# Designing a nanobody against TFB5

How does a binder grip a surface where greasy side chains lie among charged ones? Covering hydrocarbon releases water favorably, but burying a charge or backbone polar group is costly unless it finds a partner. This site poses that problem across helices, strands and loops. The target is general transcription and DNA repair factor IIH subunit TFB5 from Heterotrichida, possibly one domain of it.

Target: MVKKSEGIFICCDEPIKQYLRYLDQNHKFIIRDLGEGQLFIRQDAIKSVKEWVEEYLDQQTFRKPESANNFTN

Starting nanobody: QVQLVESGGGSVQAGGSLRLSCAASGNISSIKSVGWFRQAPGKEREGVAALNIGRGRTYYADSVKGRFTVSLDNAKNTVYLQMNSLKPEDTALYYCAADVSSPYIIIFSDSDDSYWGQGTQVTVSA

All structures and binding effects here are computed, not measured. Numbering is sequential along each chain, and residues belong to the binder unless marked as the target's. Each mutant is built on and compared with the best design so far, initially a nanobody with no reliable pose.

## CDR3 and the target helix

What happens to binding in the S102F+S109G mutant?

Prediction: It likely goes up sharply, and both mutations carry forward. A defined pose appears, with Phe102 against target Lys50, Val53 and Glu54, while Gly109 grazes target Gly7 and Ile8. The ring plausibly covers valine and the hydrocarbon stems of its charged neighbors, though glycine's flexibility may also contribute.

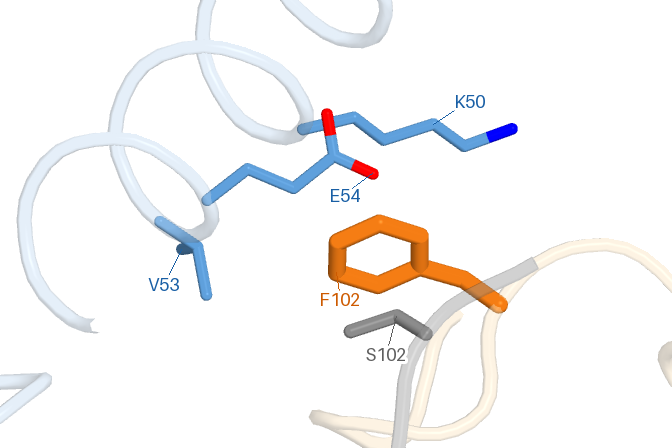
S102F beside target Lys50, Val53 and Glu54, with old side chains gray, new ones orange and target residues blue. The close-ups each come from a single predicted structure, whose polar contacts are dashed; the text goes by what most predictions agree on, which may be fewer bonds.

Can you predict the consequence of I53A+G109A+D110Y+D113S for target engagement?

Prediction: Probably weaker engagement. Ala109 and Tyr110 gain packing on target Ile8 and Ser5, respectively, but the pose shifts and Asp113's salt bridge to target Lys50 disappears. Position 53 makes no lasting contact either way. Extra packing apparently fails to compensate for the other changes.

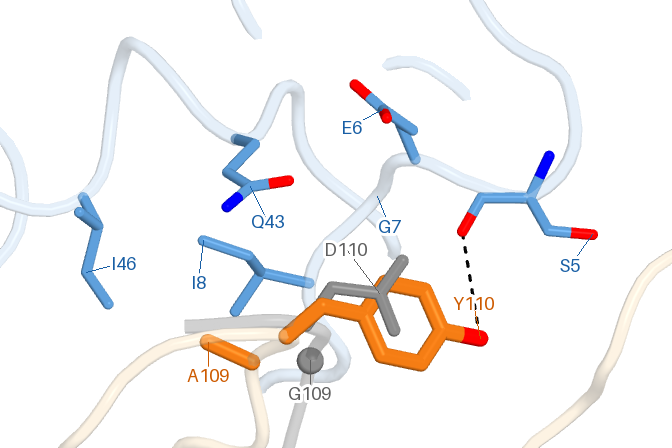
D110Y+G109A near target Ser5, Ile8 and Gln43.

Is A50V+I107P something I'd regret ordering, binding-wise?

Prediction: Probably; binding gets far worse, with no reliable pose. Ala50 only brushes target Cys11, whereas Ile107 nestles against target Ile10, Ile46 and Lys50. Proline may sacrifice that packing and distort the neighboring backbone.

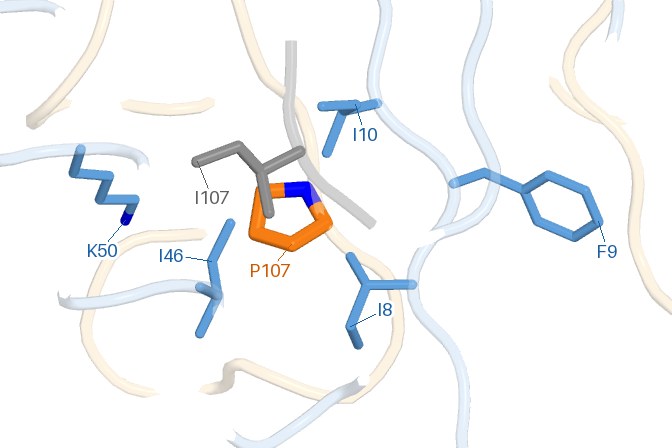
I107P near target Ile10, Ile46 and Lys50.

If you tried R55L+S101W, what outcome would you anticipate?

Prediction: A steep decline, leaving the pose uncertain. Arg55 has no persistent contact here, but Ser101 hydrogen-bonds to target Lys50. Tryptophan removes that hydroxyl and may crowd the helix.

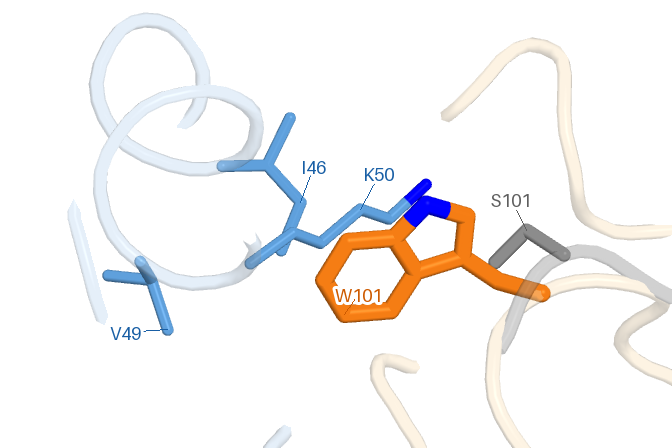
S101W, overlaid on the earlier pose, near target Ile46, Val49 and Lys50.

## The strand edge

Does F102S+I105L+I106V+G109S bind less or more avidly than the best design so far?

Prediction: Far less avidly, in a shifted pose. Ser102 loses the helix contacts, and Leu105 misses target Ile10 and Ile16, which Ile105 reaches. Val106 keeps the backbone hydrogen bond to target Cys11, while Ser109 skims target Ile46. Lost hydrophobic packing is the likely cost.

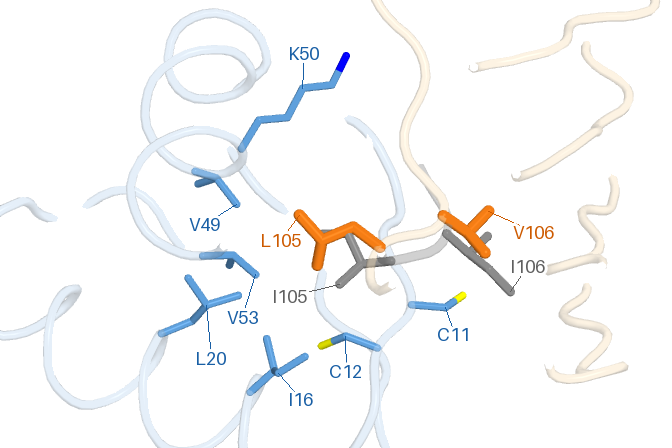
I105L+I106V near target Cys11, Cys12, Ile16 and Val53.

If the binder carried F102H+I106V+I107E+F108I, would binding get stronger?

Prediction: No, it would weaken greatly, with no dependable pose. Ile106 and Phe108 pair backbone to backbone with target Cys11 and Phe9, like a short β-strand. Glu107 puts a charge between them, where the target offers isoleucines, and His102 makes the helix contact more polar. Either could be costly.

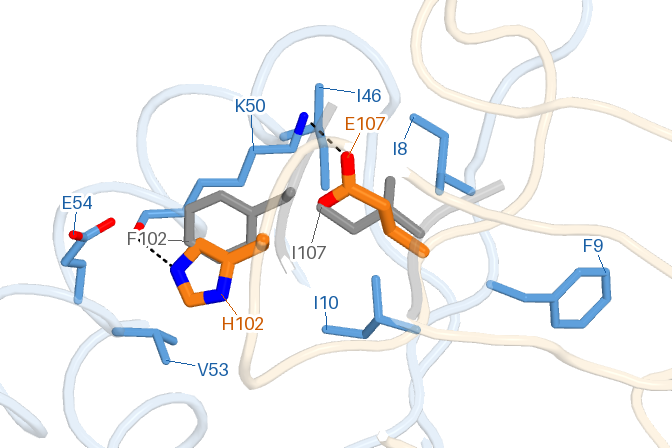
I107E+F102H near target Ile10, Ile46, Lys50 and Val53.

What happens to binding with R57S+F102S+I106T+F108L?

Prediction: It likely drops sharply. The pose shifts, Arg57's salt bridge to target Asp13 goes, and Ser102 leaves the helix. Thr106 and Leu108 retain their backbone bonds, but Leu108 no longer packs against target Phe9. Strand pairing alone appears insufficient.

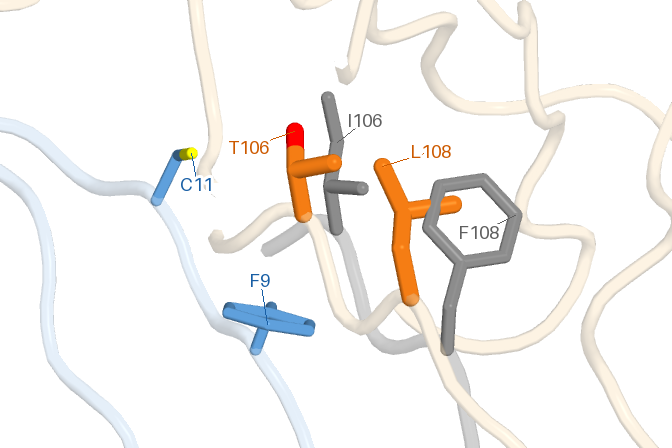
I106T+F108L beside target Phe9 and Cys11.

## CDR1 and the interface core

How does I28T+S33G affect target engagement?

Prediction: Probably stronger engagement, and both mutations carry forward. Neither CDR1 position holds a target contact before or after. Elsewhere, Tyr59 gains packing on target Gly37 and Gln38, while Ser101 loses its hydrogen bond. The benefit may arise indirectly through loop shape.

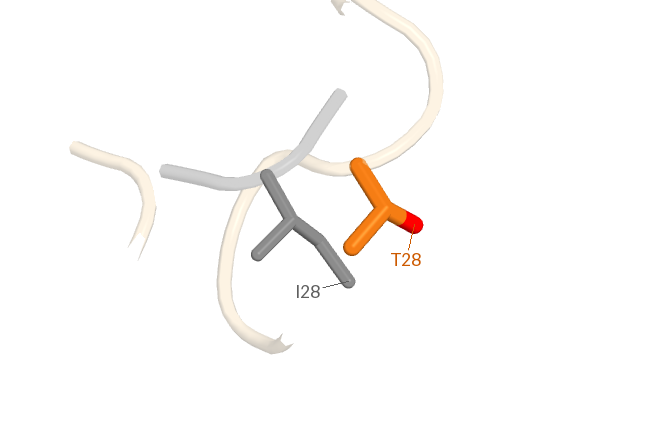
I28T, with no target residue close enough to draw.

Would I regret ordering G33S+V100T+F102S+I105L?

Prediction: Probably; binding gets much worse and the pose becomes unreliable. Positions 33 and 100 have no lasting contacts to lose. Phe102 and Ile105, however, both touch target Val53, so changing them together plausibly disrupts one shared hydrophobic patch.

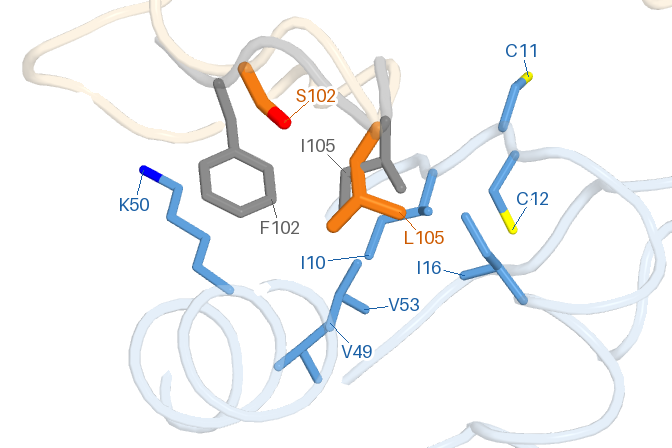
I105L+F102S near target Ile10, Ile16, Lys50 and Val53.

What would you anticipate from Y104F+I105R+F108L+D110N?

Prediction: A large decline, with no settled pose. Tyr104 rests on target Leu57, Phe108 on target Phe9, and Asp110 grazes target Ile8. The main suspect is Arg105, which brings charge to the nonpolar cluster of target Ile10, Cys12, Ile16 and Val53.

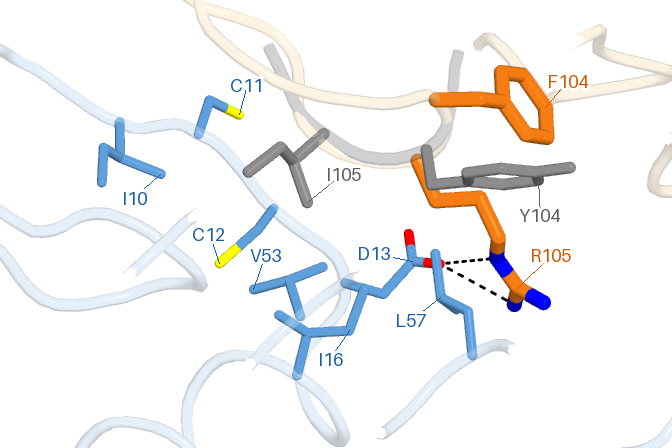
I105R+Y104F near target Ile10, Ile16, Val53 and Leu57.

Does R55S+Y59K+I106F+I107V bind less or more avidly?

Prediction: Much less avidly, without a trustworthy pose. The mutations remove Arg55, now salt-bridged to target Asp13, and Tyr59's ring, which covers target Cys11, Gly37 and Gln38. They also resize two strand side chains, so no single cause stands out.

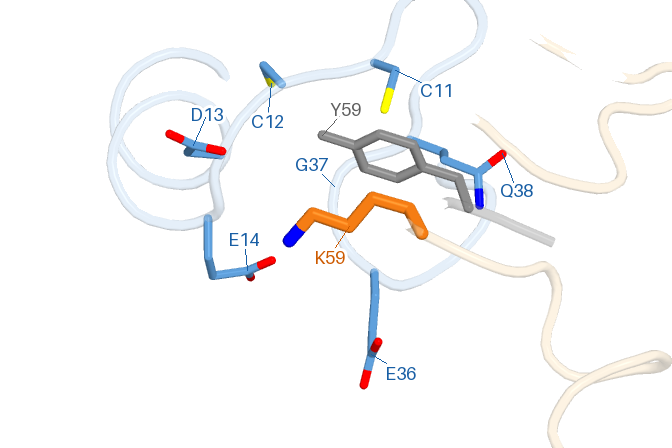
Y59K near target Cys11, Gly37 and Gln38.

Would I105F+I107Y make binding stronger?

Prediction: No, it would stay about the same, and the mutations are not kept. Phe105 gives up target Ile16 but reaches target Ile46, Val49 and Lys50. Tyr107 retains isoleucine's partners, adds target Ile8 and hydrogen-bonds to target Lys50. This groove seems to tolerate aromatic rings without rewarding the extra contacts.

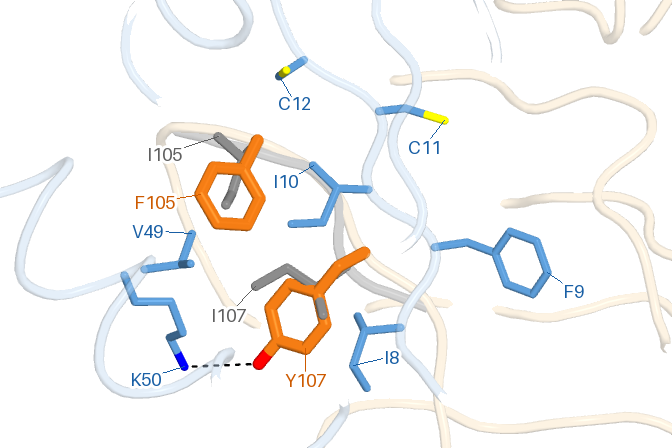
I105F+I107Y near target Ile8, Ile10, Val49 and Lys50.

What happens to binding in the R55S+I107L+F108M+D113S mutant?

Prediction: It likely falls a long way. Salt bridges to target Asp13 and Lys50 vanish, Leu107 trades target Ile46 for Ile8, and Met108 keeps its backbone bond but loses packing on target Phe9. Charge pairing and shape may both suffer.

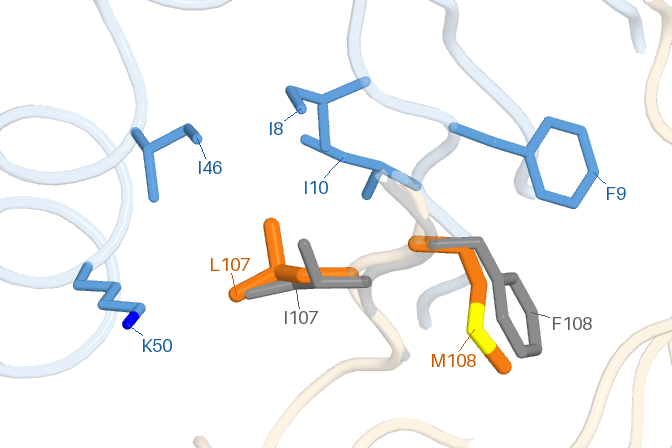
I107L+F108M near target Ile8, Phe9, Ile10 and Ile46.

## CDR2 and the interface rim

What does K32Y+N52S+R57S+S114T do to target engagement?

Prediction: Probably stronger engagement, and all four mutations carry forward. None of the new residues makes a lasting contact, and Arg57's hydrogen bond to the target Cys12 backbone is lost. The pose shifts: Tyr104 gains target Glu54, Asp110 packs against target Ile46, and Asp110 replaces Asp113 as target Lys50's salt-bridge partner. Better seating may explain the gain, but the contacts do not identify the responsible mutation.

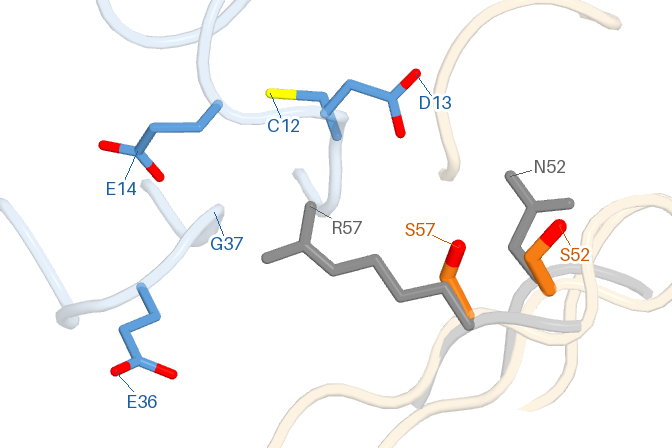
R57S+N52S near target Cys12, Asp13 and Glu36.

Is Y104W+I105V+D110W+D113W an order I'd regret?

Prediction: Probably; binding gets far worse. Trp104 reaches the target stretch from Phe62 to Pro65, but the pose shifts and Val105 misses target Ile16. Trp110 and Trp113 find no steady partners, although Asp112 picks up target Lys50. Framework Phe37 also leaves target Phe9, suggesting that the added bulk unseats established packing.

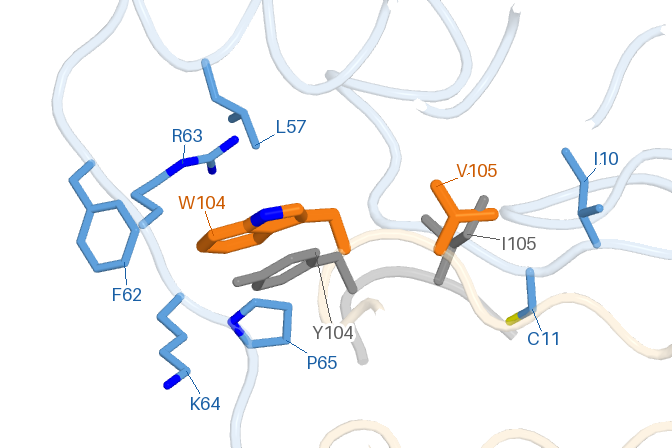
Y104W+I105V near target Ile10, Leu57, Phe62 and Pro65.

If you tried F102Y+I106Y, what would you expect?

Prediction: A large decline. Tyr102 hydrogen-bonds to target Glu54 but stops packing on target Lys50, and Tyr106 preserves the contacts with target Cys11. Meanwhile, Ile105 loses target Ile10 and Ile16. New polar contacts apparently cannot repay a loosened core.

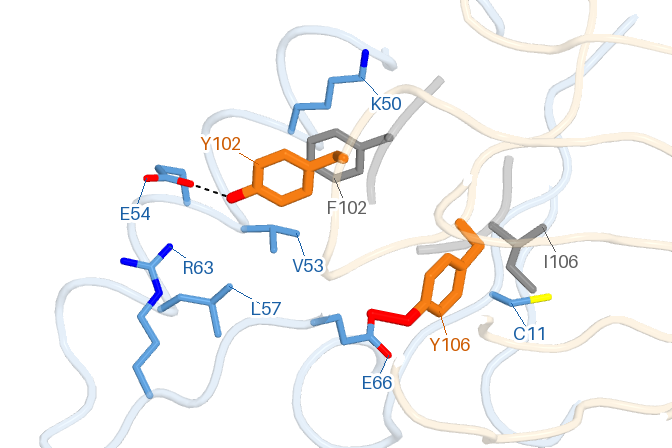
F102Y+I106Y near target Cys11, Lys50, Val53 and Glu54.

Does R55Y+F102M+I107G+F108I bind less or more avidly?

Prediction: Far less avidly, with no credible pose. The mutant gives up the charge facing target Asp13, the rings facing target Val53 and Phe9, and the whole side chain at 107. Together these losses probably remove too much support.

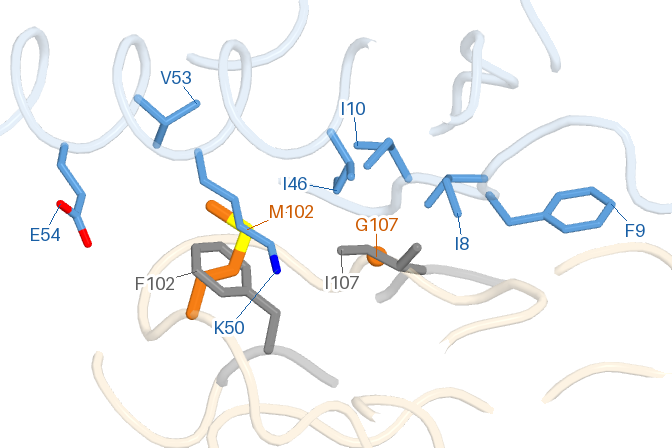
I107G+F102M near target Ile10, Ile46, Lys50 and Val53.

If the binder carried Y59R+F102G, would binding get stronger?

Prediction: No, it would weaken greatly. Arg59 hydrogen-bonds to the backbones of target Cys12 and Glu36 but loses packing on target Cys12 and Gly37. Gly102 abandons the helix, the pose shifts, and Ile107 leaves target Ile46. Again, hydrogen bonds seem a poor exchange for aromatic packing.

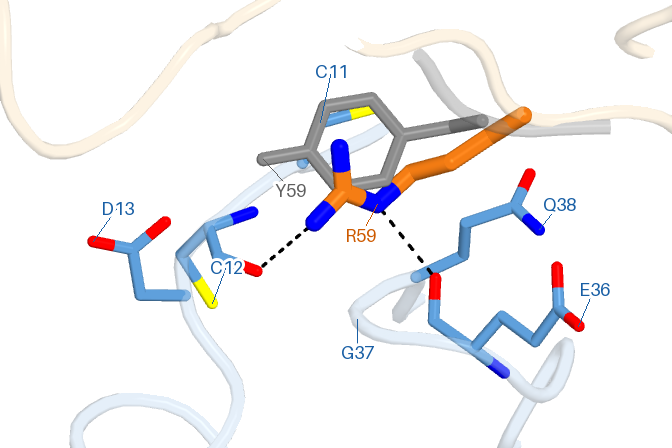
Y59R near target Cys11, Cys12, Glu36 and Gln38.

## The whole interface

The best design overall carries I28T+K32Y+S33G+N52S+R57S+S102F+S109G+S114T. It is predicted to bind far better than the start, with a confidently modelled interface.

Final nanobody: QVQLVESGGGSVQAGGSLRLSCAASGNTSSIYGVGWFRQAPGKEREGVAALSIGRGSTYYADSVKGRFTVSLDNAKNTVYLQMNSLKPEDTALYYCAADVSFPYIIIFGDSDDTYWGQGTQVTVSA

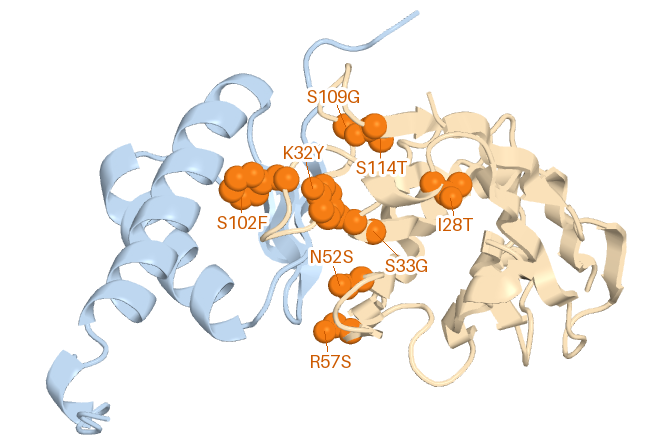
The final complex, with target pale blue, binder pale orange and side chains that differ from the start as orange spheres.

The predictions favor a hydrophobic CDR3 that pairs with the target strand and covers the adjoining helix. Phe102 and Tyr104 lie on the helix, Ile105 and Ile107 fill the groove around target Ile10, and Ile106 and Phe108 bond to the backbones of target Cys11 and Phe9. Aromatic rings at 105 and 107 are tolerated together. Tyr59 and Phe37 add flanking packing.

Charges are favored at the rim: Arg55 opposite target Asp13, Lys65 opposite target Glu36, and an aspartate near target Lys50. Mutations outside the contact surface can also help.

The predictions disfavor charge at 105 or 107, proline or glycine at 107, wholesale tryptophan substitution at the rim, and replacing Phe102, Phe108 or Tyr59. Since every mutant combines mutations, these preferences for individual positions remain inferences.